Nanobody side chains at the surface of Profilin-2

The target is Profilin-2, from a flowering plant: MSWQSYVDDHLMCEVEGNHLTHAAIFGQDGSVWAQSSAFPQLKPAEIAGINKDFEEAGHLAPTGLFLGGEKYMVVQGEAGAVIRGKKGPGGVTIKKTTQALVFGIYDEPMTGGQCNLVVERLGDYLIESGL

The starting binder is a 123-residue nanobody: QVQLVETGGGLVQPGGSLRLSCTASGFTVDDYIMNWVRQAPGKGLEWLSRIFPGLDFTKYADSVKGRFTISRDNAKNTLYLQMNSLQPDDTAVYFCARQTPFPGRRGSVFDSWGQGTQVTVSS

Predicted complex (target, then binder):
């Protein structure tokens, strides 16, 4: 998979001594462009919910964000651009680009800020490249 | 060692067609975002087209959209630019360029270039 190096080298990379637990790049239709080896298998309804929240900010807040059946509490994101979730000391950042969704899932000791940095940096690169 | 070699340039009459080739060695073209750019006499570089790794996504500058088609032959590790309906304003040196996969950079940054191939459109 030609996108696998972007996941491996630019999402799963070391950020201030820490790493994401899982990472992936999906097409907005739910297709997997690349993912880390243990990335949760997302259900169609979970992808649909994510896309709906990008269209209508706050859609997921009342019910939660689900990834592979695991629930995350939705926290402050960026409407139409970034969804952020928390689960205990870990969480997730989802960055929307023109054609894709970039996922980063973290646990301690990585912080939400470090996850945001690496996920959004790749997302911005893809947007600037036209994806 | 990374190398890019453009071929297929030449003299063509207005309305004509050419196909440029860019053969890569030292890396796999399908693993990188690949670009065509050109430089007309006395002008700066103009970005023309981009093709994405492992995907059927392409992008074009407005100046060439509908006339030029970027493609890739992974078996030959070669990038192509099919240029149709050529006009005198298309006269330039044409380069293929590998885009750096280094997130956090502003703008497109090319880390490898070919020597270029001359295209001249003249009656």
């Amino acid at each position: 998979m030609s996108w696998q190096s972007y996941v491996d080298d630019h999402l799963m990379c070391e950020v201030e001594g820490n790493h994401l637990t899982h990472a992936a790049i999906f097409g907005q239709d739910g297709s997997v462009w690349a993912q880390s080896s243990a990335f949760p298998q997302l259900k169609p309804a979970e992808i649909a919910g994510i896309n709906k929240d990008f269209e209508e900010a706050g859609h997921l807040a009342p019910t939660g964000l689900f990834l592979g059946g695991e629930k995350y509490m939705v926290v402050q994101g960026e409407a139409g651009a970034v969804i952020r979730g928390k689960k205990g000391p870990g969480g997730v950042t989802i960055k929307k680009t023109t054609q894709a969704l970039v996922f980063g899932i973290y646990d301690e000791p990585m912080t939400g800020g470090q996850c945001n940095l690496v996920v959004e940096r790749l997302g911005d690169y893809l947007i600037e490249s036209g994806l | 060692q990374v190398q890019l070699v453009e071929t297929g340039g030449g003299l063509v009459q207005p309305g004509g067609s050419l196909r440029l080739s860019c053969t890569a060695s030292g890396f796999t073209v399908d693993d990188y975002i690949m670009n065509w750019v050109r430089q007309a006499p006395g002008k700066g570089l103009e970005w023309l087209s981009r093709i994405f790794p492992g995907l059927d996504f392409t992008k074009y500058a407005d100046s060439v959209k509908g006339r030029f088609t970027i493609s890739r032959d992974n078996a030959k590790n070669t990038l192509y630019l099919q240029m149709n309906s050529l006009q005198p304003d298309d006269t330039a040196v044409y380069f293929c360029a590998r885009q750096t996969p280094f997130p956090g950079r502003r703008g497109s940054v090319f880390d490898s270039w070919g020597q270029g191939t001359q295209v001249t459109v003249s009656s």

The site joins the two ends of the target chain. Ser2, Trp3, Tyr6 and His10 lie in or beside the N-terminal helix, while Arg121, Leu122, Tyr125 and Ser129 lie in the C-terminal helix, followed by Gly130 and Leu131. Target Trp33 and Gln99 complete the patch. The nanobody's CDR2 loop covers Trp3, Trp33 and the chain's tail, CDR3 lies against both helices, and CDR1 reaches Tyr125.

Numbering runs sequentially along each chain and follows no antibody scheme. All structures and outcomes here come from a prediction model, with no binding measured. Each variant is built on and compared with the current lead, initially the starting design.

1. P103L/R106K is predicted to weaken binding greatly. In CDR3, binder Pro103 nestles against target His10, Arg121, Leu122 and Tyr125, while Arg106 only grazes target Glu128. The model cannot place the variant reliably. Loss of the well-seated proline ring is the likelier cause, though the swaps are not separated.

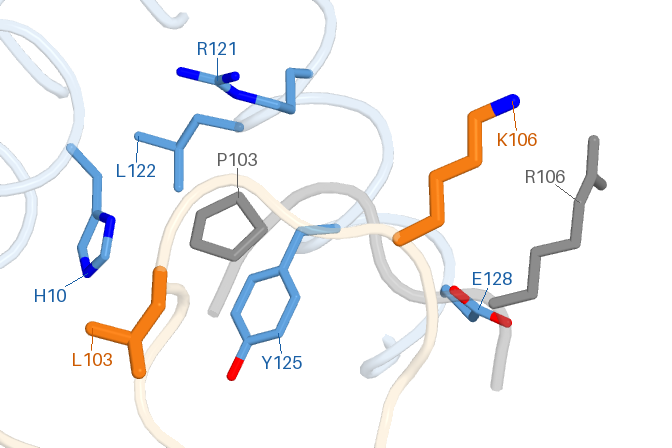
P103L/R106K laid onto the earlier pose, with old side chains gray, new ones orange, and target His10, Arg121, Leu122, Tyr125 and Glu128 blue. Each close-up shows one of several predicted models, with close polar atoms joined by dashes; the text follows the consensus of the predictions, so the two can differ.

2. With G107D/S108Y, predicted binding is weaker. Both positions are on the fringe of CDR3, where Gly107 brushes target Glu128 and Ser108 has no lasting contact. The variant's placement is uncertain, and these sparse contacts do not explain the loss.

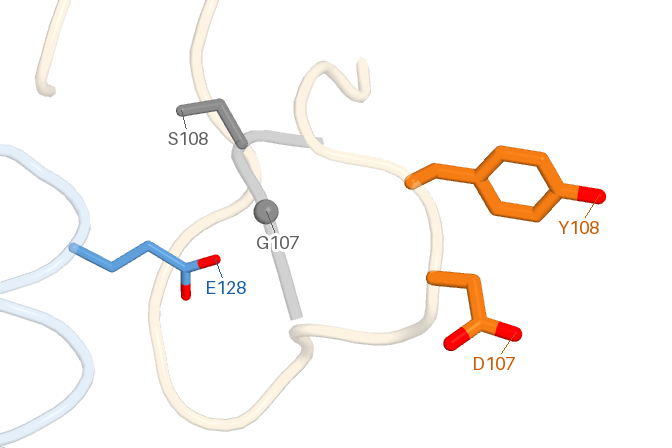
G107D/S108Y laid onto the earlier pose, beside target Glu128.

3. I33N/P101G/R105S is far less likely to bind, by the model. In the current lead, Ile33 of CDR1 rests on target Tyr125, Pro101 meets target Tyr6 and hydrogen-bonds through its backbone to His10, and Arg105 skims target Glu128. No dependable complex emerges after the swaps. Removing nonpolar surface from two tyrosines could be responsible, as could a looser CDR3.

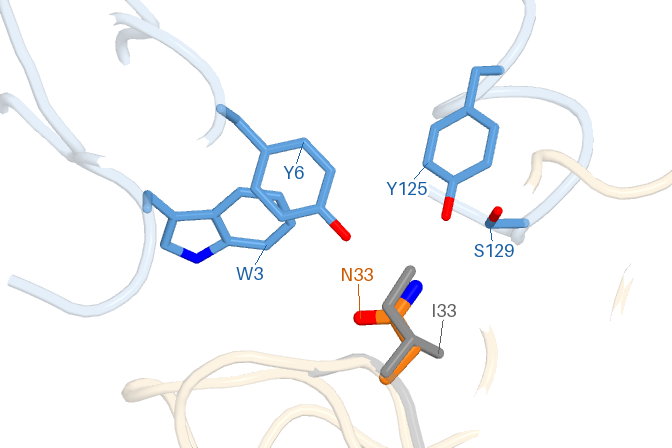
I33N laid onto the earlier pose, with target Trp3, Tyr6, Tyr125 and Ser129.

4. F52L/S108V makes predicted binding much weaker. Binder Phe52, in CDR2, lies across target Ser129, Gly130 and Leu131, whereas binder Ser108 has no steady partner. The variant has no trustworthy pose, perhaps because leucine cannot replace a broad, flat ring against the target's tail.

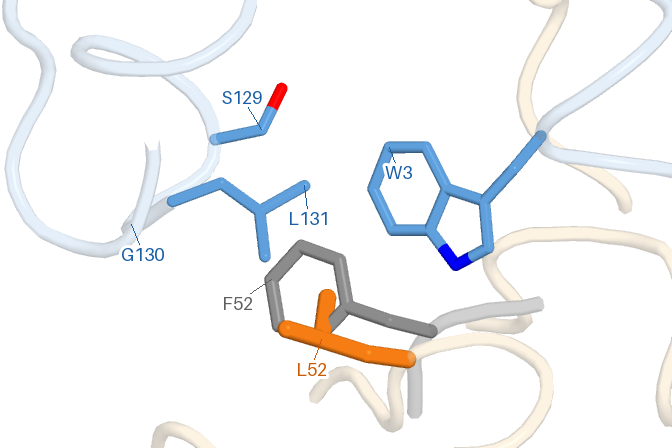
F52L with target Trp3, Ser129, Gly130 and Leu131.

5. P103A/R106F is predicted to weaken binding sharply. Alanine shrinks the side chain that sits between the target helices, and phenylalanine removes a positive charge near target Glu128. The model again finds no clear placement. Both variants lacking binder Pro103 fare badly, suggesting that its rigidity matters, but both also lose Arg106.

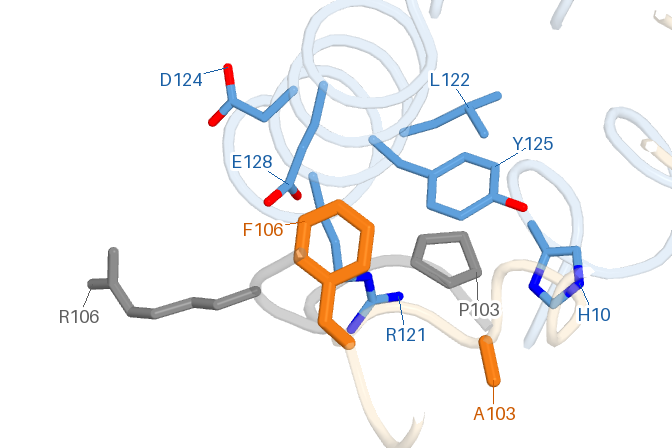
P103A/R106F laid onto the earlier pose, with target His10, Arg121, Leu122, Asp124, Tyr125 and Glu128.

6. F57I/V109Y/F110Y is predicted to strengthen binding and becomes the current lead. In CDR2, Ile57 keeps the phenylalanine's contacts with target Gln99 and Leu131 but gives up Trp33. In CDR3, Tyr109 just reaches target Glu128 and Ser129, which valine does not, and position 110 stays out of contact. Binder Asp30 also gains hydrogen bonds to target Ser2, and binder Leu55 now meets target Leu131. A smaller residue at 57 may let CDR2 settle better, though no swap can be credited alone.

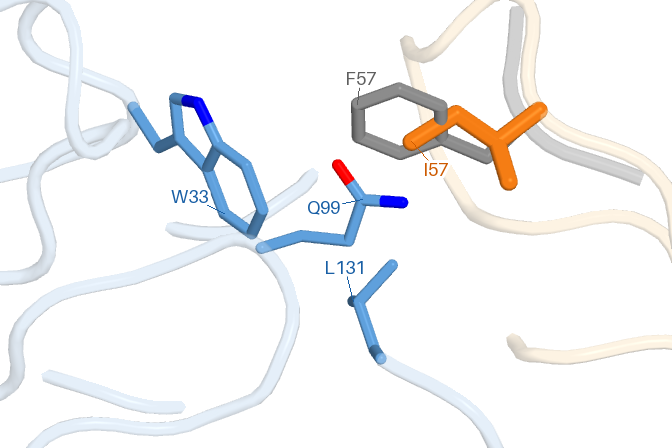
F57I with target Trp33, Gln99 and Leu131.

7. T100R/F102L is more likely to bind, by the model, and both CDR3 swaps are kept. Arg100 retains threonine's backbone hydrogen bond to target Tyr125, and Leu102 replaces phenylalanine against target His10. Binder Gln99 gains a hydrogen bond to Tyr125, while binder Pro103 leaves target His10 and Leu122. The benefit may come from the loop reseating as a whole.

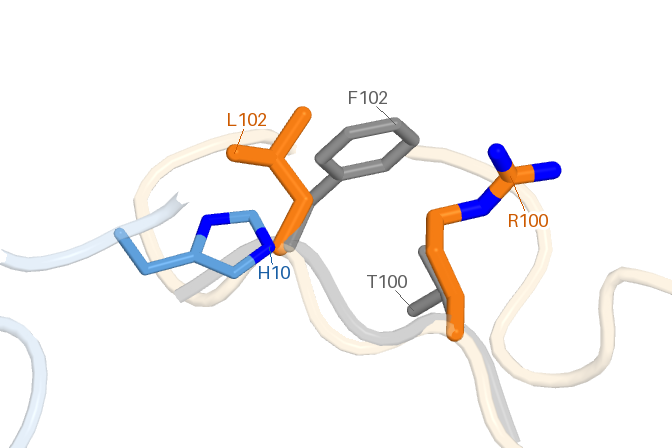
T100R/F102L with target His10.

8. Predicted binding is far weaker for D31I/P101Y. Binder Asp31 lightly touches target Met1, Ser2, Ser5 and Tyr6, and binder Pro101 sits against Tyr6. The variant cannot be positioned with confidence. Tyrosine may be too large for the proline's place, and isoleucine may suit the partly polar N-terminal edge poorly.

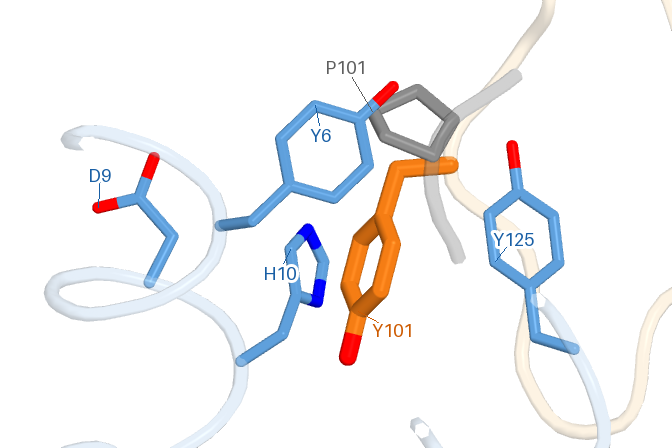
P101Y laid onto the earlier pose, with target Tyr6, Asp9, His10 and Tyr125.

9. D30K/P53A/Y109L is much less likely to bind, by the model. Before the swaps, binder Asp30 hydrogen-bonds to target Ser2, Pro53 fits against target Ser2 and Trp3 with a backbone hydrogen bond to the latter, and Tyr109 grazes target Ser129. Afterward there is no reliable pose. A plausible reason is that the first two swaps together loosen the hold on the target's N-terminus.

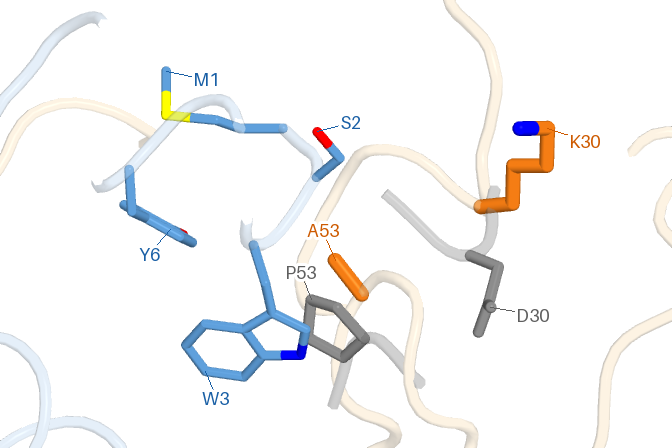
D30K/P53A with target Met1, Ser2, Trp3 and Tyr6.

10. D30N/I33F/G104S is predicted to weaken binding severely. It alters a hydrogen-bond partner of target Ser2, enlarges the side chain on target Tyr125, and replaces a CDR3 glycine that has no steady contact. The resulting complex is too uncertain to read, so crowding at binder position 33 is only one candidate cause.

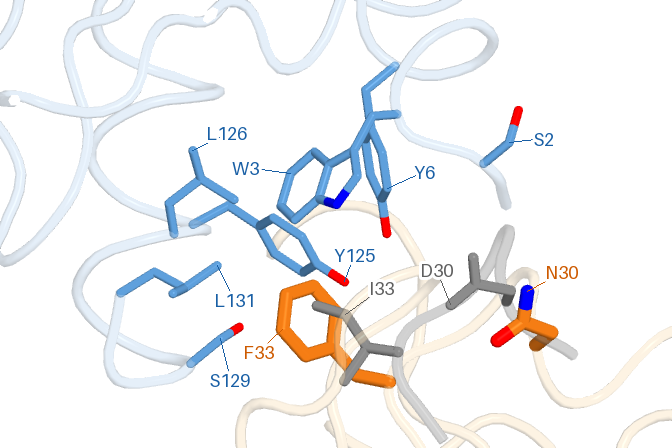
D30N/I33F with target Ser2, Trp3, Tyr6, Tyr125, Leu126, Ser129 and Leu131.

11. G107E gives stronger predicted binding and joins the current lead. Neither glycine nor glutamate makes steady contact from this CDR3 position, and the only contact change is that binder Phe52 leaves target Trp3. The gain belongs to this swap, but the contacts do not explain it.

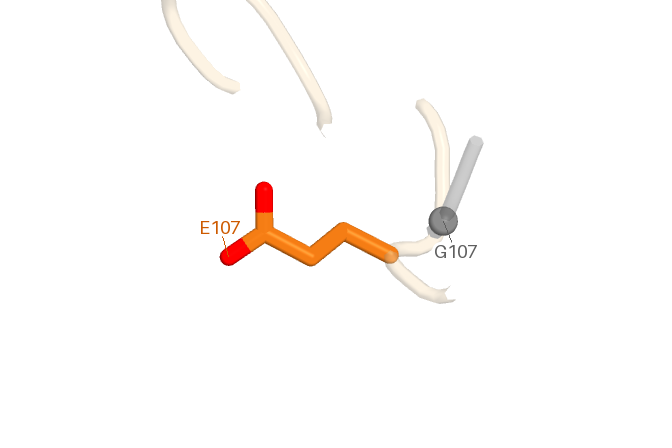
G107E, with no target residue near enough to draw.

12. With I33F/I57T, predicted binding is much weaker. Binder Phe33 keeps target Tyr125 and adds Leu126 and Ser129, but Thr57 loses target Leu131 and scarcely reaches target Gln99. Binder Phe52 and Pro53 also come away from target Ser129 and Ser2, respectively. The larger ring may gain its contacts by displacing CDR2, while threonine offers less nonpolar surface than isoleucine.

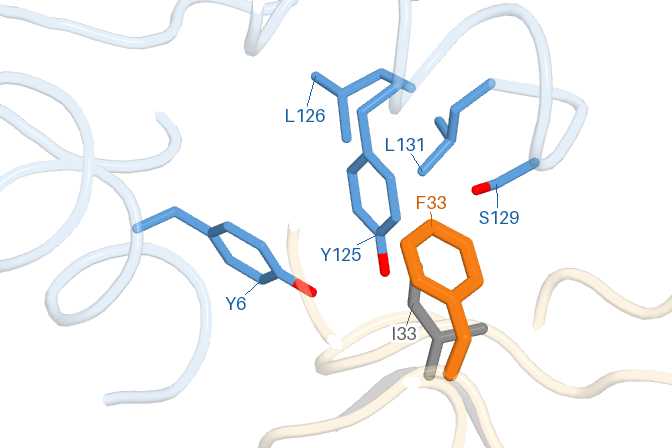
I33F with target Tyr6, Tyr125, Leu126, Ser129 and Leu131.

13. S108G leaves predicted binding about the same, and the current lead keeps its serine. Neither residue engages the target steadily, consistent with a CDR3 hydroxyl that contributes little.

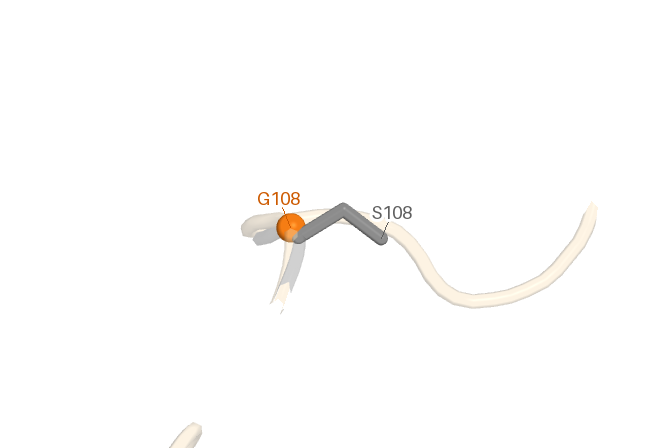
S108G, with no target residue near enough to draw.

14. L55I/R100T/L102H is far less likely to bind, by the model. Ile55 preserves leucine's contacts with target Trp3, Trp33 and Leu131, and Thr100 preserves the backbone bond to target Tyr125. Binder Leu102, however, by now spans target His10, Arg121, Leu122 and Tyr125, and histidine reaches only His10. The flanking binder prolines rearrange their contacts, and binder Phe52 loses target Gly130. A polar ring probably fills the space between the helices less well than leucine, although the other swaps may contribute.

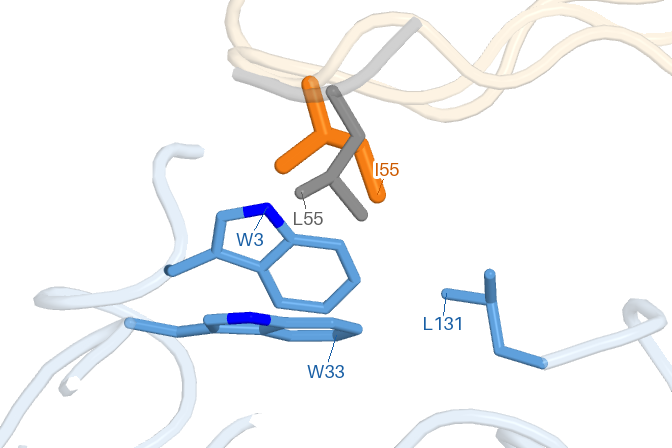
L55I with target Trp3, Trp33 and Leu131.

15. F52V is predicted to weaken binding greatly. Valine touches target Trp3 and Leu131 but no longer covers Ser129 and Gly130. Other contacts shift: binder Tyr109 gains a hydrogen bond to Ser129, for example, while binder Asp30 loses one to target Ser2 and Leu55 parts from target Leu131. This single swap isolates position 52 and supports the idea that the target's tail needs the ring's breadth.

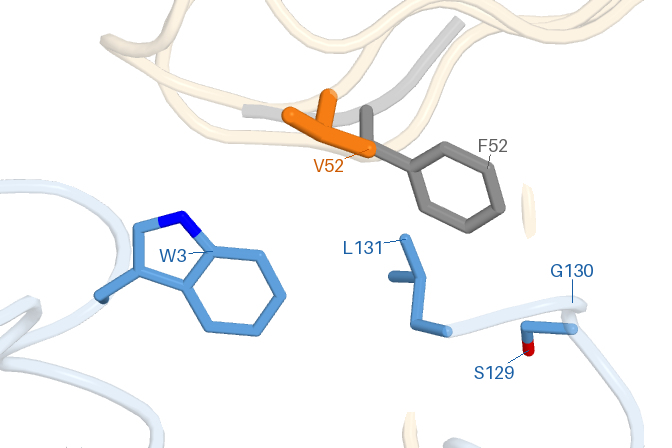
F52V with target Trp3, Ser129, Gly130 and Leu131.

16. Predicted binding is far weaker with F52Q/R100K. Lysine keeps the charge at binder position 100, whose bond to target Tyr125 uses the backbone, whereas glutamine puts a flexible polar chain in place of the ring on the target's tail. The model settles on no pose, and losing Phe52 is the more likely reason.

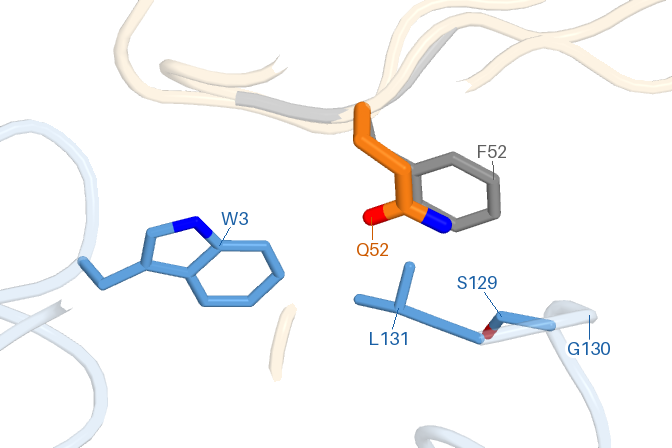
F52Q laid onto the earlier pose, with target Trp3, Ser129, Gly130 and Leu131.

17. D31G/L55P is predicted to strengthen binding and is carried forward. Gly31, like aspartate, only skims the target's N-terminus, and Pro55 keeps target Trp33 while giving up Trp3 and Leu131. The gains lie nearby: binder Ile33 and Gly54 form backbone hydrogen bonds to target Tyr6 and Trp3, respectively, and binder Phe52 regains Trp3, although binder Asp30 loses its bonds to target Ser2. Proline may steady the CDR2 turn while glycine lets CDR1 adjust, but their effects are not separated.

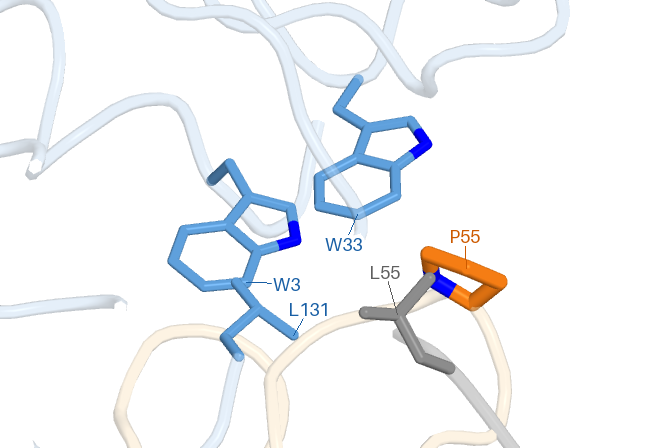
L55P with target Trp3, Trp33 and Leu131.

The best design carries D31G/L55P/F57I/T100R/F102L/G107E/V109Y/F110Y. Its predicted binding is much stronger than that of the start, and its interface is modelled with confidence.

Its sequence is: QVQLVETGGGLVQPGGSLRLSCTASGFTVDGYIMNWVRQAPGKGLEWLSRIFPGPDITKYADSVKGRFTISRDNAKNTLYLQMNSLQPDDTAVYFCARQRPLPGRRESYYDSWGQGTQVTVSS

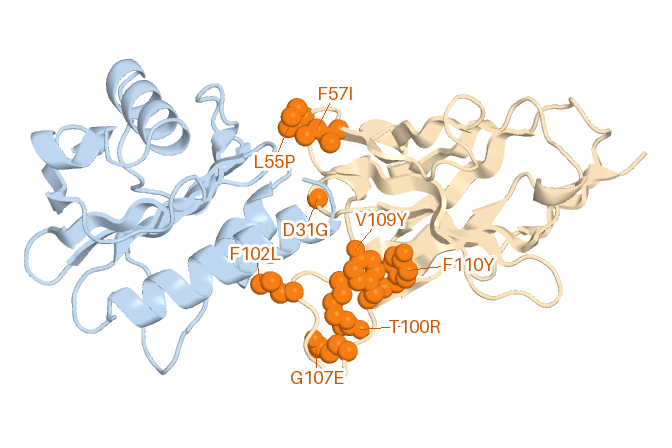
The final complex, with the target pale blue, the binder pale orange and the changed side chains as orange spheres.

On this target, the predictions favor a compact, largely nonpolar CDR2 over Trp3, Trp33 and the C-terminal tail. The clearest preference is for binder Phe52: valine alone is very costly, and variants with leucine or glutamine also fare badly. Around it, binder Pro53 and Gly54 offer backbone hydrogen bonds to the target's N-terminus, Pro55 and Ile57 cover target Trp33, and Arg50 and Lys59 hydrogen-bond to the backbone of target Ser129 and Gly130.

Against the helices, the model favors aliphatic side chains at binder Ile33 and Leu102, both on target Tyr125, with Pro101 and Pro103 framing the leucine. Binder Gln99 adds hydrogen bonds to target Tyr125 and Ser129, and position 100 bonds through its backbone. Away from the contacts, glutamate is favored at binder position 107 for unclear reasons, and serine or glycine serves at 108.

The predictions argue against shrinking Phe52 and, on the less direct evidence of combined swaps, against replacing the prolines at 53, 101 and 103, enlarging Ile33 to an aromatic ring, or placing polar side chains at binder positions 33, 57 and 102.